Biochemist: What surface of the target does this binder cover? The target is a cyclophilin-like domain-containing protein from Negativicutes, and the sequence may be only one domain of it. The binder is a small helical protein.
Target: MTEKERKIKITAGKHVLVAKLQENEAVRALWNKLPQTYSMQNLYEREMCFRMGKGSLPAKEAKYTGYKIGDISYWPPRGSLVILYAQNGEIFEQQPIGHIADDVTFFKNLGDTKIKFERVEE
Starting binder: RRLTQHEAESQMTPDDAAGVRAATKEFARSQGQDPTDAVVFDKKFHQVVDAYQRSGGNAEAARQDVLSQ

Predicted starting complex, target first:
């Protein structure tokens, strides 16, 4: 049996997005917690951020790398789940989670927002 | 190795982080550069963080320092 691609639906106000998740231990741990609504901070003009807390997800694949707009990552030092909506050249420690192919630049104009994450069951 | 933007900003108050980002953009513009260019922003950001650390964590002092260059 080949693995089935995990997808999530992300709802921020009237915006509904779909993300494709990676295949790793962190994603499986996050998947098992869903559905969740997180109060996410709009930080640094680049990310929606929820600090789950250090150690909240496994981070064995974490590495220092750049990112693409639409990436969803986990930042281990503060256990932050982040949606990266603007590029500013940073290379930082990221445990890969997934990617949103839809346009995410609308986040720039949102304040702190409750964001719902739920499985797309197939 | 040098602090990432995430690492540096996580050590600041929200107001200081906002000040450092604003100073980064202003510094880039003062040098005739585009602050929306990711490579420019990252390079200038690190220079402002260096000034911030030299000042003992004072965002306005860091702004004045880089703008005097």
């Amino acid at each position: 049996m080949t693995e089935k691609e995990r997808k999530i639906k992300i709802t921020a106000g009237k915006h509904v997005l779909v993300a494709k998740l990676q295949e790793n231990e962190a994603v499986r741990a996050l998947w098992n917690k869903l559905p969740q609504t997180y109060s996410m901070q709009n930080l640094y003009e680049r990310e929606m951020c929820f600090r789950m807390g250090k150690g909240s997800l496994p981070a064995k694949e974490a590495k220092y790398t750049g990112y693409k707009i639409g990436d969803i990552s986990y930042w281990p030092p503060r256990g932050s789940l982040v949606i990266l909506y603007a590029q500013n050249g940073e290379i930082f420690e990221q445990q890969p989670i997934g990617h949103i192919a839809d346009d995410v630049t609308f986040f720039k104009n949102l304040g702190d927002t409750k964001i719902k994450f739920e499985r797309v069951e197939e | 190795r040098r602090l990432t933007q995430h690492e540096a900003e996580s050590q600041m108050t929200p107001d200081d982080a906002a000040g450092v980002r604003a100073a980064t953009k202003e510094f880039a513009r003062s040098q005739g550069q585009d602050p929306t260019d990711a490579v420019v922003f990252d390079k200038k950001f690190h220079q402002v963080v260096d000034a911030y650390q030299r000042s003992g964590g004072n965002a306005e002092a860091a702004r004045q320092d880089v703008l005097s260059q």

Structural biologist: It covers a mixed patch. Target aromatics Y44, Y64, W75 and F92 offer surface for packing. Around them sit acids E45, E47 and E90, bases R46, R51 and R78, and the polar N88. The binder's first helix crosses the middle, helix 2 reaches Y44 and E45, and helix 3 lies along N88. All of this, structures and rankings alike, is calculated from models and their interface scores; no experiment has tested it.

Biochemist: Start with R1W, in the loop before helix 1. R1 hydrogen-bonds to target Y64 and packs against it. What does tryptophan do there?

Structural biologist: Predicted affinity is higher, so R1W is carried forward. Yet W1 has no lasting contact with the target. The whole pose shifts instead: binder E9 now hydrogen-bonds to Y44 and forms a salt bridge with R51, while T4 loses its packing on Y64. The contacts show what changed, but not why tryptophan causes it.

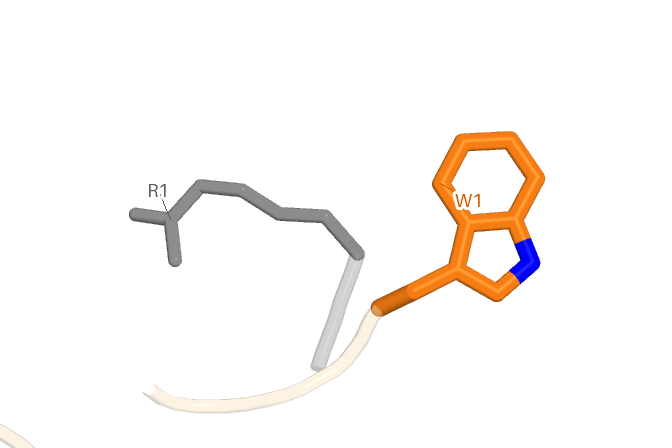
Close-up of R1W, with the old binder laid onto the new pose: old side chain gray, new one orange, and no target residue close enough to be drawn in blue. The close-ups each come from a single predicted structure, whose polar contacts are dashed; the text goes by what most predictions agree on, which may be fewer bonds.

Biochemist: Now E9R, on helix 1. In the best design so far, E9 packs on Y44, hydrogen-bonds to it and pairs with R51. What follows from swapping the charge?

Structural biologist: The design ranks far worse, and the best design so far stays as it was. The model can't settle on a reliable placement for the binder, so there are no new contacts to read. A likely reason is repulsion, since arginine would put a positive charge beside the target's own R51.

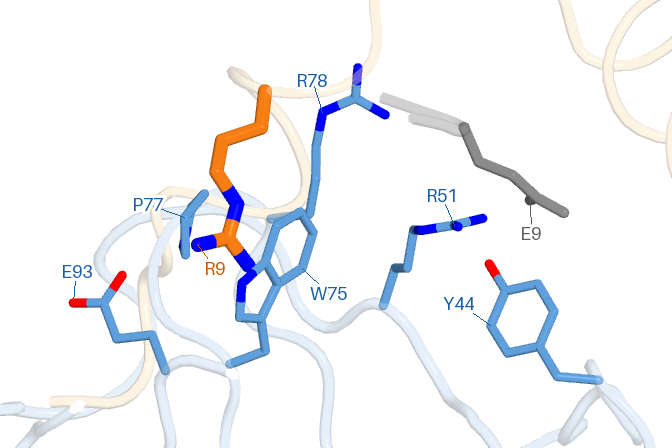
Close-up of E9R, laid onto the earlier design's pose, with target residues including Y44, R51 and R78.

Biochemist: Three residues back on the same helix is H6, which packs on Y44, E47, W75 and F92 and hydrogen-bonds to E47. The mutation is H6E.

Structural biologist: It is predicted to destabilize the complex strongly, and it is dropped. Again no dependable pose emerges. Glutamate would bring a negative charge up to the target's E47, which probably repels it.

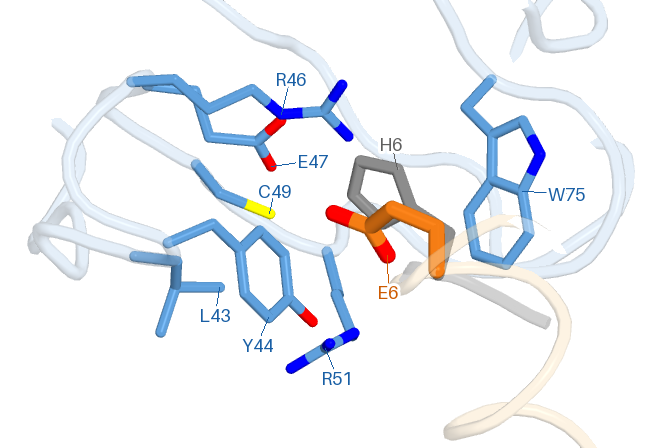
Close-up of H6E, with target residues including Y44, R46, E47 and W75.

Biochemist: What about T4S? T4 sits in the first loop and packs on E90 and F92.

Structural biologist: Predicted affinity is essentially unchanged, so the best design so far keeps T4. S4 still packs on E90 but no longer on F92. Serine lacks threonine's methyl group, which may account for the lost contact, and that contact seems to matter little.

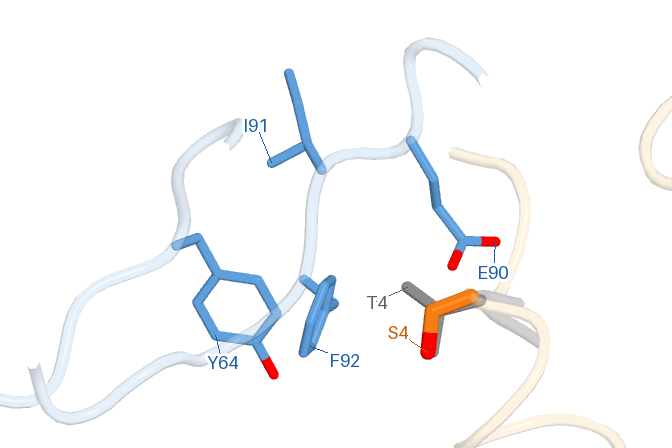
Close-up of T4S, with target residues Y64, E90, I91 and F92.

Biochemist: On helix 2, R21 packs on L43 and Y44. R21K keeps the positive charge. Is that enough?

Structural biologist: No, the modelled interface deteriorates badly, and R21 stays. K21 only grazes L43 and leaves Y44 altogether. Elsewhere, binder Q5 loses its hydrogen bond to N88, and E7 loses its bond to Y64. Because the charge is the same, the likelier cause is the contact surface that arginine's larger end group provides.

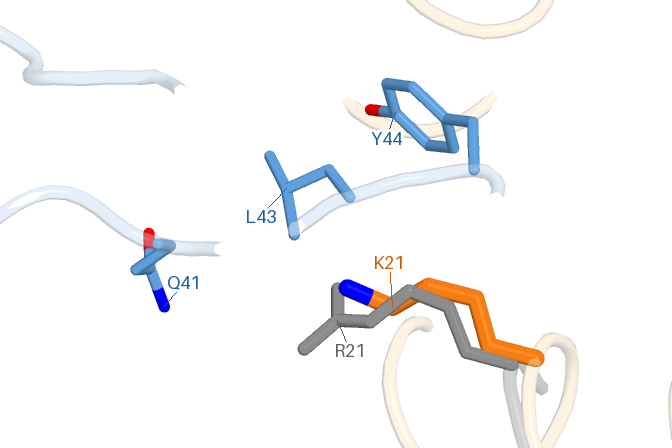
Close-up of R21K, with target residues Q41, L43 and Y44.

Biochemist: K25, one turn further along, forms a salt bridge with target E45. The mutation is K25S.

Structural biologist: This design ranks far worse, so K25 remains. The binder's position is no longer predicted with any certainty. Serine is short and uncharged, so it can't replace the lysine's attraction to E45, and that is the probable reason.

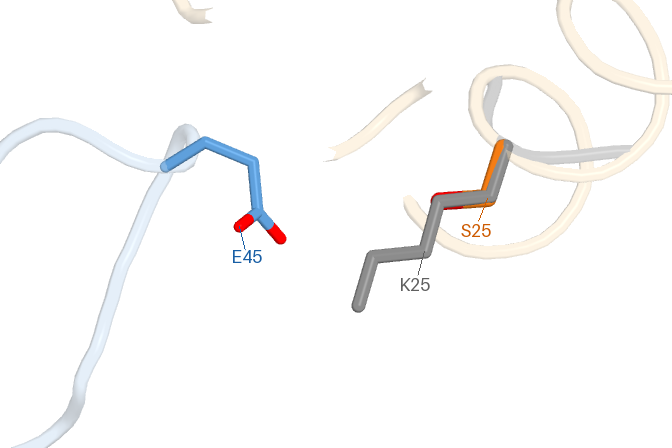
Close-up of K25S, laid onto the earlier design's pose, with target residue E45.

Biochemist: Back to helix 1 for E9D. E9 packs on and hydrogen-bonds to Y44, and it pairs with R51. Aspartate has the same charge on a shorter arm.

Structural biologist: The complex is predicted to be more stable, and E9D joins the best design so far. D9 keeps every one of those contacts. The visible differences are nearby: binder S10 now packs on W75 and R78, while F45 loses its contact with Y44. The added packing by S10 may contribute, but that is only an inference.

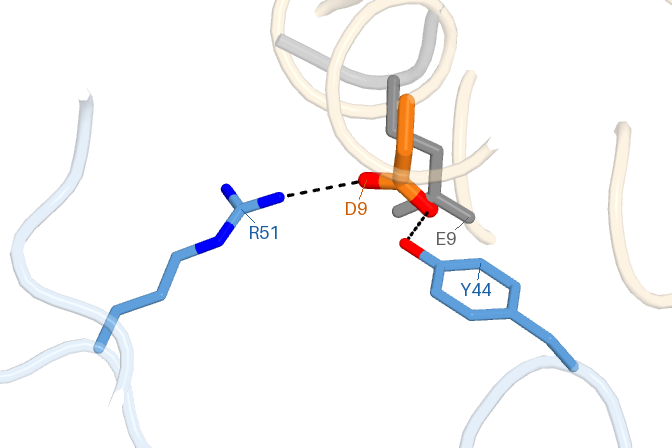
Close-up of E9D, with target residues Y44 and R51.

Biochemist: S10 is next, with S10K. The serine packs on W75 and R78, and its backbone hydrogen-bonds to R78.

Structural biologist: Predicted affinity is much lower, and the mutation is rejected. No trustworthy pose is left. Lysine is long and positively charged, a poor match for a place beside R78.

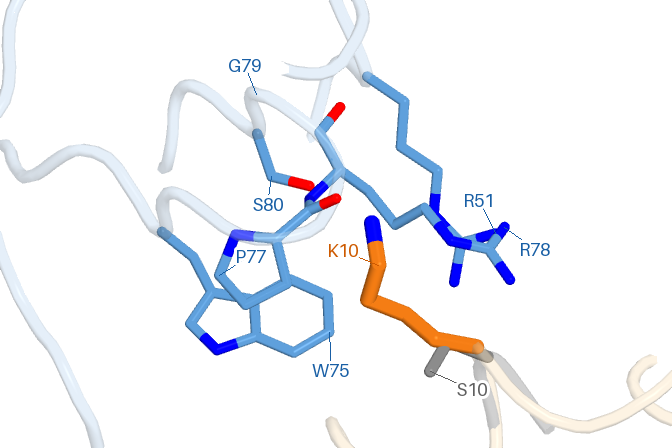
Close-up of S10K, laid onto the earlier design's pose, with target residues including W75, R78 and S80.

Biochemist: On helix 3, A38 packs on N88. How does A38L compare?

Structural biologist: The modelled interface deteriorates sharply, and A38 is kept. The model loses track of how the binder sits. Leucine is much bulkier than alanine, so there may simply be too little room next to N88.

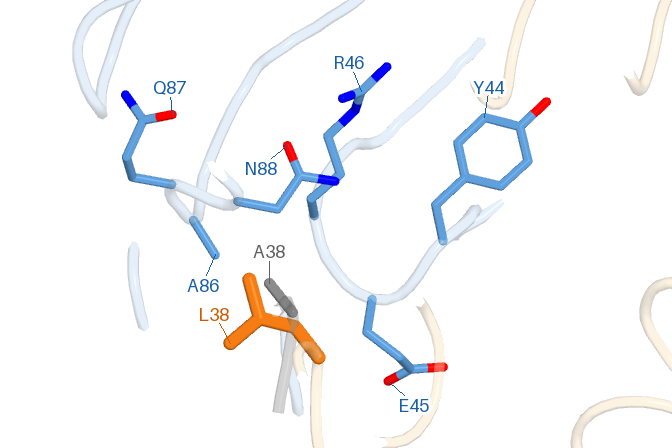
Close-up of A38L, with target residues including Y44, Q87 and N88.

Biochemist: Two changes come together now, F41L+F45I. F41 packs on Y44 and E45, while F45 makes only slight contact with Y44.

Structural biologist: Together they rank far worse, and neither is carried forward. Neither new side chain has a reliably predicted position. Both mutations remove an aromatic ring near Y44, which could weaken the packing, but this design can't say which loss matters more.

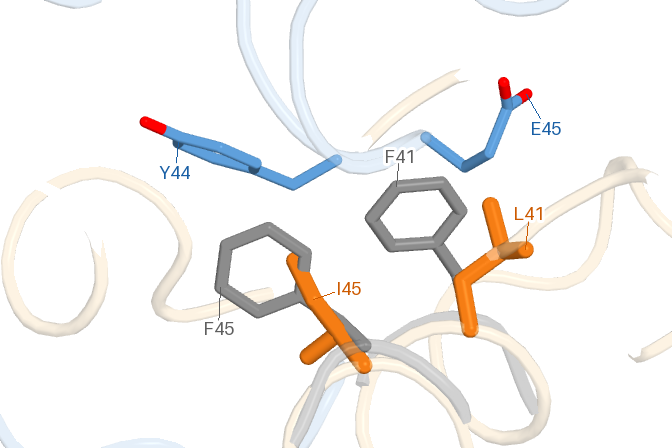
Close-up of F41L+F45I, laid onto the earlier design's pose, with target residues Y44 and E45.

Biochemist: Another pair is Q5M+D42L. Q5 packs on Y44 and E90, hydrogen-bonds to N88, and also bonds to E90 through its backbone. D42, on helix 3, packs on N88 with its negative charge close to E90.

Structural biologist: The pair is predicted to stabilize the complex, and both mutations enter the best design so far. M5 gives up the bond to N88 but keeps its packing and its backbone bond to E90. L42 packs on both N88 and E90. Removing the like charge near E90 probably helps, though the two contributions can't be separated.

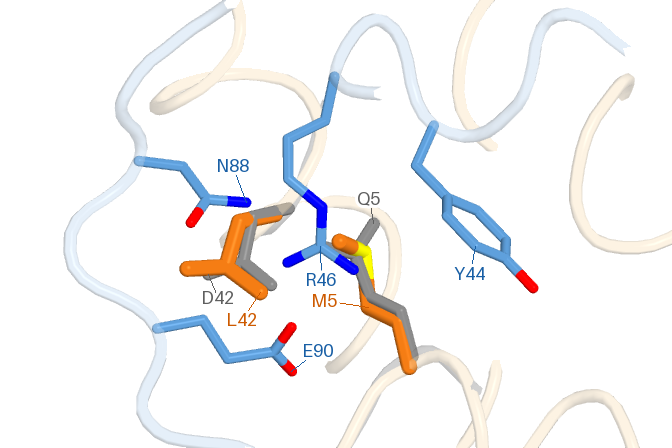
Close-up of Q5M+D42L, with target residues Y44, R46, N88 and E90.

Biochemist: Position 5 again, with M5I. M5 packs on Y44 and E90 and holds that backbone bond to E90. Does a branched side chain suit the spot?

Structural biologist: It ranks about level, so M5 stays. I5 reproduces all of M5's contacts, and binder H6 gains a hydrogen bond to target R46. Both side chains are greasy and of similar size, which fits the small effect.

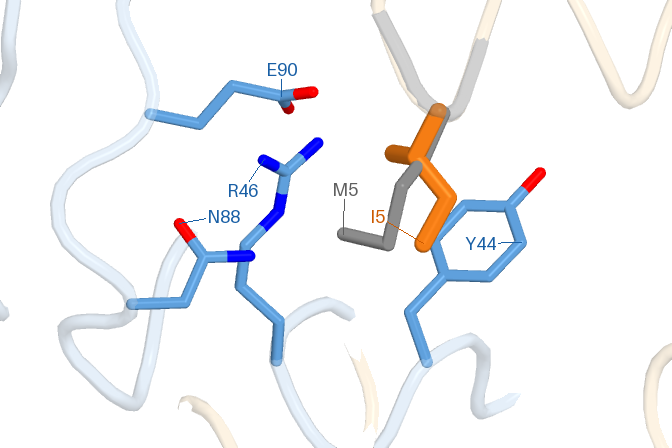
Close-up of M5I, with target residues Y44, R46, N88 and E90.

Biochemist: S10T returns to the serine that packs on W75 and R78 and bonds to R78 through its backbone.

Structural biologist: There is no real change in predicted affinity, and S10 is retained. T10 makes the same contacts. Far from it, binder T36 picks up a hydrogen bond to K108. Threonine adds little bulk and no charge, so it is plausibly tolerated here.

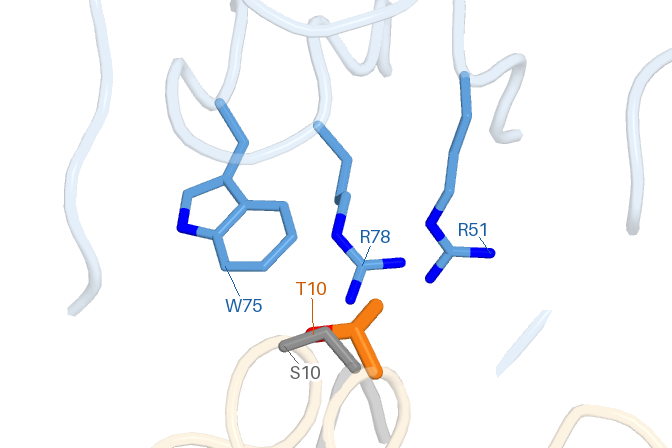
Close-up of S10T, with target residues R51, W75 and R78.

Biochemist: F41Y puts a hydroxyl on the ring that packs on Y44 and E45.

Structural biologist: The modelled interface neither improves nor deteriorates noticeably, and F41 stays. Y41 packs on the same two residues. Keeping the aromatic ring is the simplest explanation.

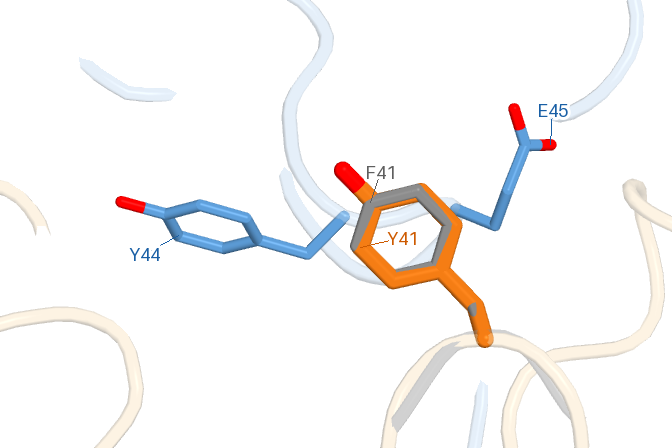
Close-up of F41Y, with target residues Y44 and E45.

Biochemist: And H6N? H6 still packs on Y44, E47, W75 and F92 and hydrogen-bonds to E47.

Structural biologist: It ranks about the same, so H6 is kept. That is surprising, because N6 packs only on W75, and M5 also loses its contact with E90. The contacts don't explain why so much can go at so little cost. Asparagine is at least uncharged, so it avoids the repulsion suspected for glutamate.

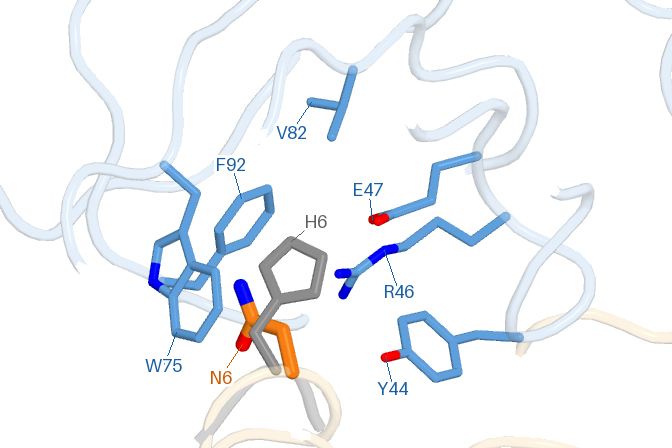
Close-up of H6N, with target residues including Y44, E47, W75 and F92.

Biochemist: E7L+P35L is a double change. E7, on helix 1, hydrogen-bonds to Y64. P35, in a loop, just brushes E45.

Structural biologist: Predicted affinity falls steeply, and both mutations are discarded. The binder can't be placed with any assurance. Leucine can't make E7's hydrogen bond to Y64, a possible cause, but P35L was never tested alone, so the blame stays shared.

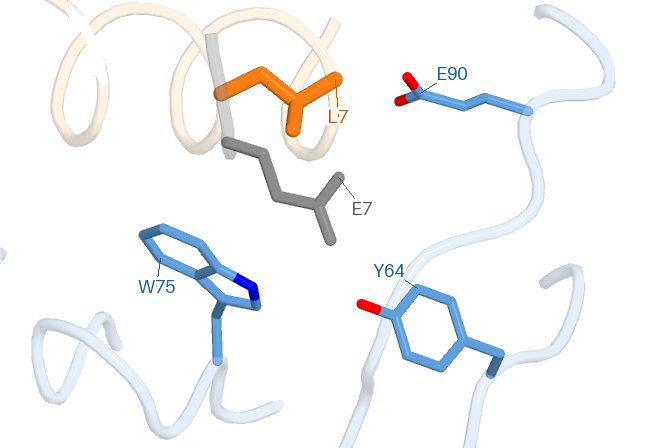
Close-up of E7L, from the design E7L+P35L, laid onto the earlier design's pose, with target residues Y64, W75 and E90.

Biochemist: D9E restores glutamate where D9 bonds to and packs on Y44 and pairs with R51. Does the aspartate still matter in this newer background?

Structural biologist: Hardly, since the two rank about equal, and D9 remains. E9 keeps all three interactions, although S10 loses its packing on W75 and R78 and H6 loses its packing on E47. Both acids carry the charge that suits R51, so the preference for the shorter one looks weak here.

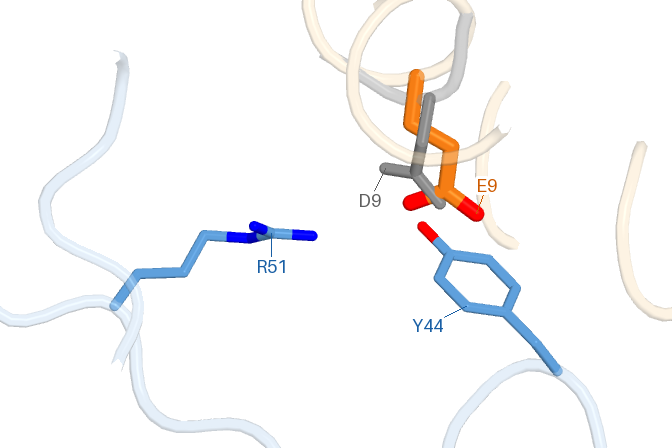
Close-up of D9E, with target residues Y44 and R51.

Biochemist: K25R swaps one positive side chain for another at the salt bridge with E45.

Structural biologist: The predicted stability of the complex is much the same, and K25 is kept. R25 makes only marginal contact with E45, so a close salt bridge doesn't seem essential. A positive charge near that acid may be enough.

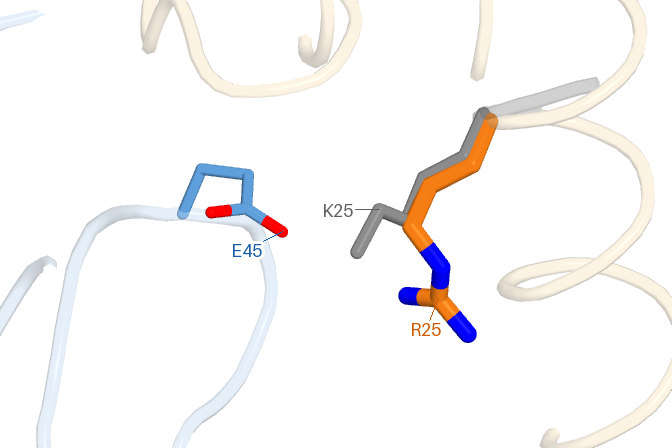
Close-up of K25R, with target residue E45.

Biochemist: The last design is M5W+H46R. M5 packs on Y44 and E90, with its backbone bonded to E90. The binder's H46, on helix 3, lightly touches E90.

Structural biologist: It ranks far worse, and neither mutation is adopted. Oddly, W5 keeps M5's contacts and adds a hydrogen bond to E90, while the binder's R46 has no stable partner on the target. The contacts don't account for the drop, and the two changes can't be told apart.

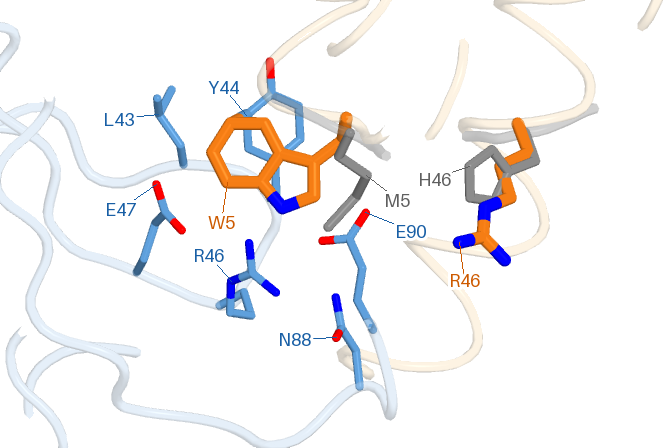
Close-up of M5W+H46R, with target residues including Y44, R46, N88 and E90.

Biochemist: So which design finishes on top?

Structural biologist: The one carrying R1W, E9D, Q5M and D42L. It ranks far better than the starting design, with a well-defined modelled interface.
Final binder: WRLTMHEADSQMTPDDAAGVRAATKEFARSQGQDPTDAVVFLKKFHQVVDAYQRSGGNAEAARQDVLSQ

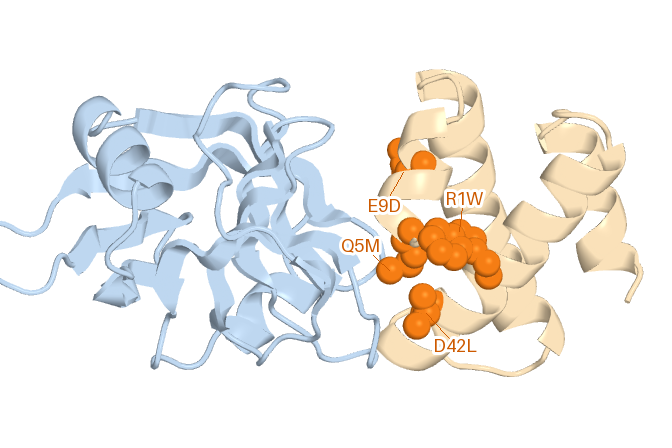
The whole final complex, target pale blue and binder pale orange, with the side chains that differ from the start as orange spheres.

Biochemist: What does this target want from a binder, then?

Structural biologist: The predictions favor matching charges around a packed centre. Position 9 needs an acid, aspartate or glutamate, facing R51 and Y44. Position 25 needs a positive charge near E45. Position 21 favors arginine itself, for its packing on L43 and Y44.

Biochemist: And the less charged positions?

Structural biologist: Position 5 accepts methionine or isoleucine against Y44 and E90. Position 41 works with phenylalanine or tyrosine. Position 10 should stay small and uncharged beside W75 and R78, and alanine is favored over leucine at 38. Position 6 takes histidine or asparagine, but not glutamate near E47. Leucine at 42 looks suitable next to N88 and E90, though it was tested only together with Q5M.

Biochemist: What should a designer avoid?

Structural biologist: Above all, placing like charges together: a base by R51 or R78, or an acid by E47. Adding bulk at 38 is also disfavored. Keeping E7, P35 and the aromatics at 41 and 45 is the cautious choice, since their replacements failed only in pairs. R1W is a reminder that a change can help in the predictions without touching the target, for reasons the contacts don't reveal.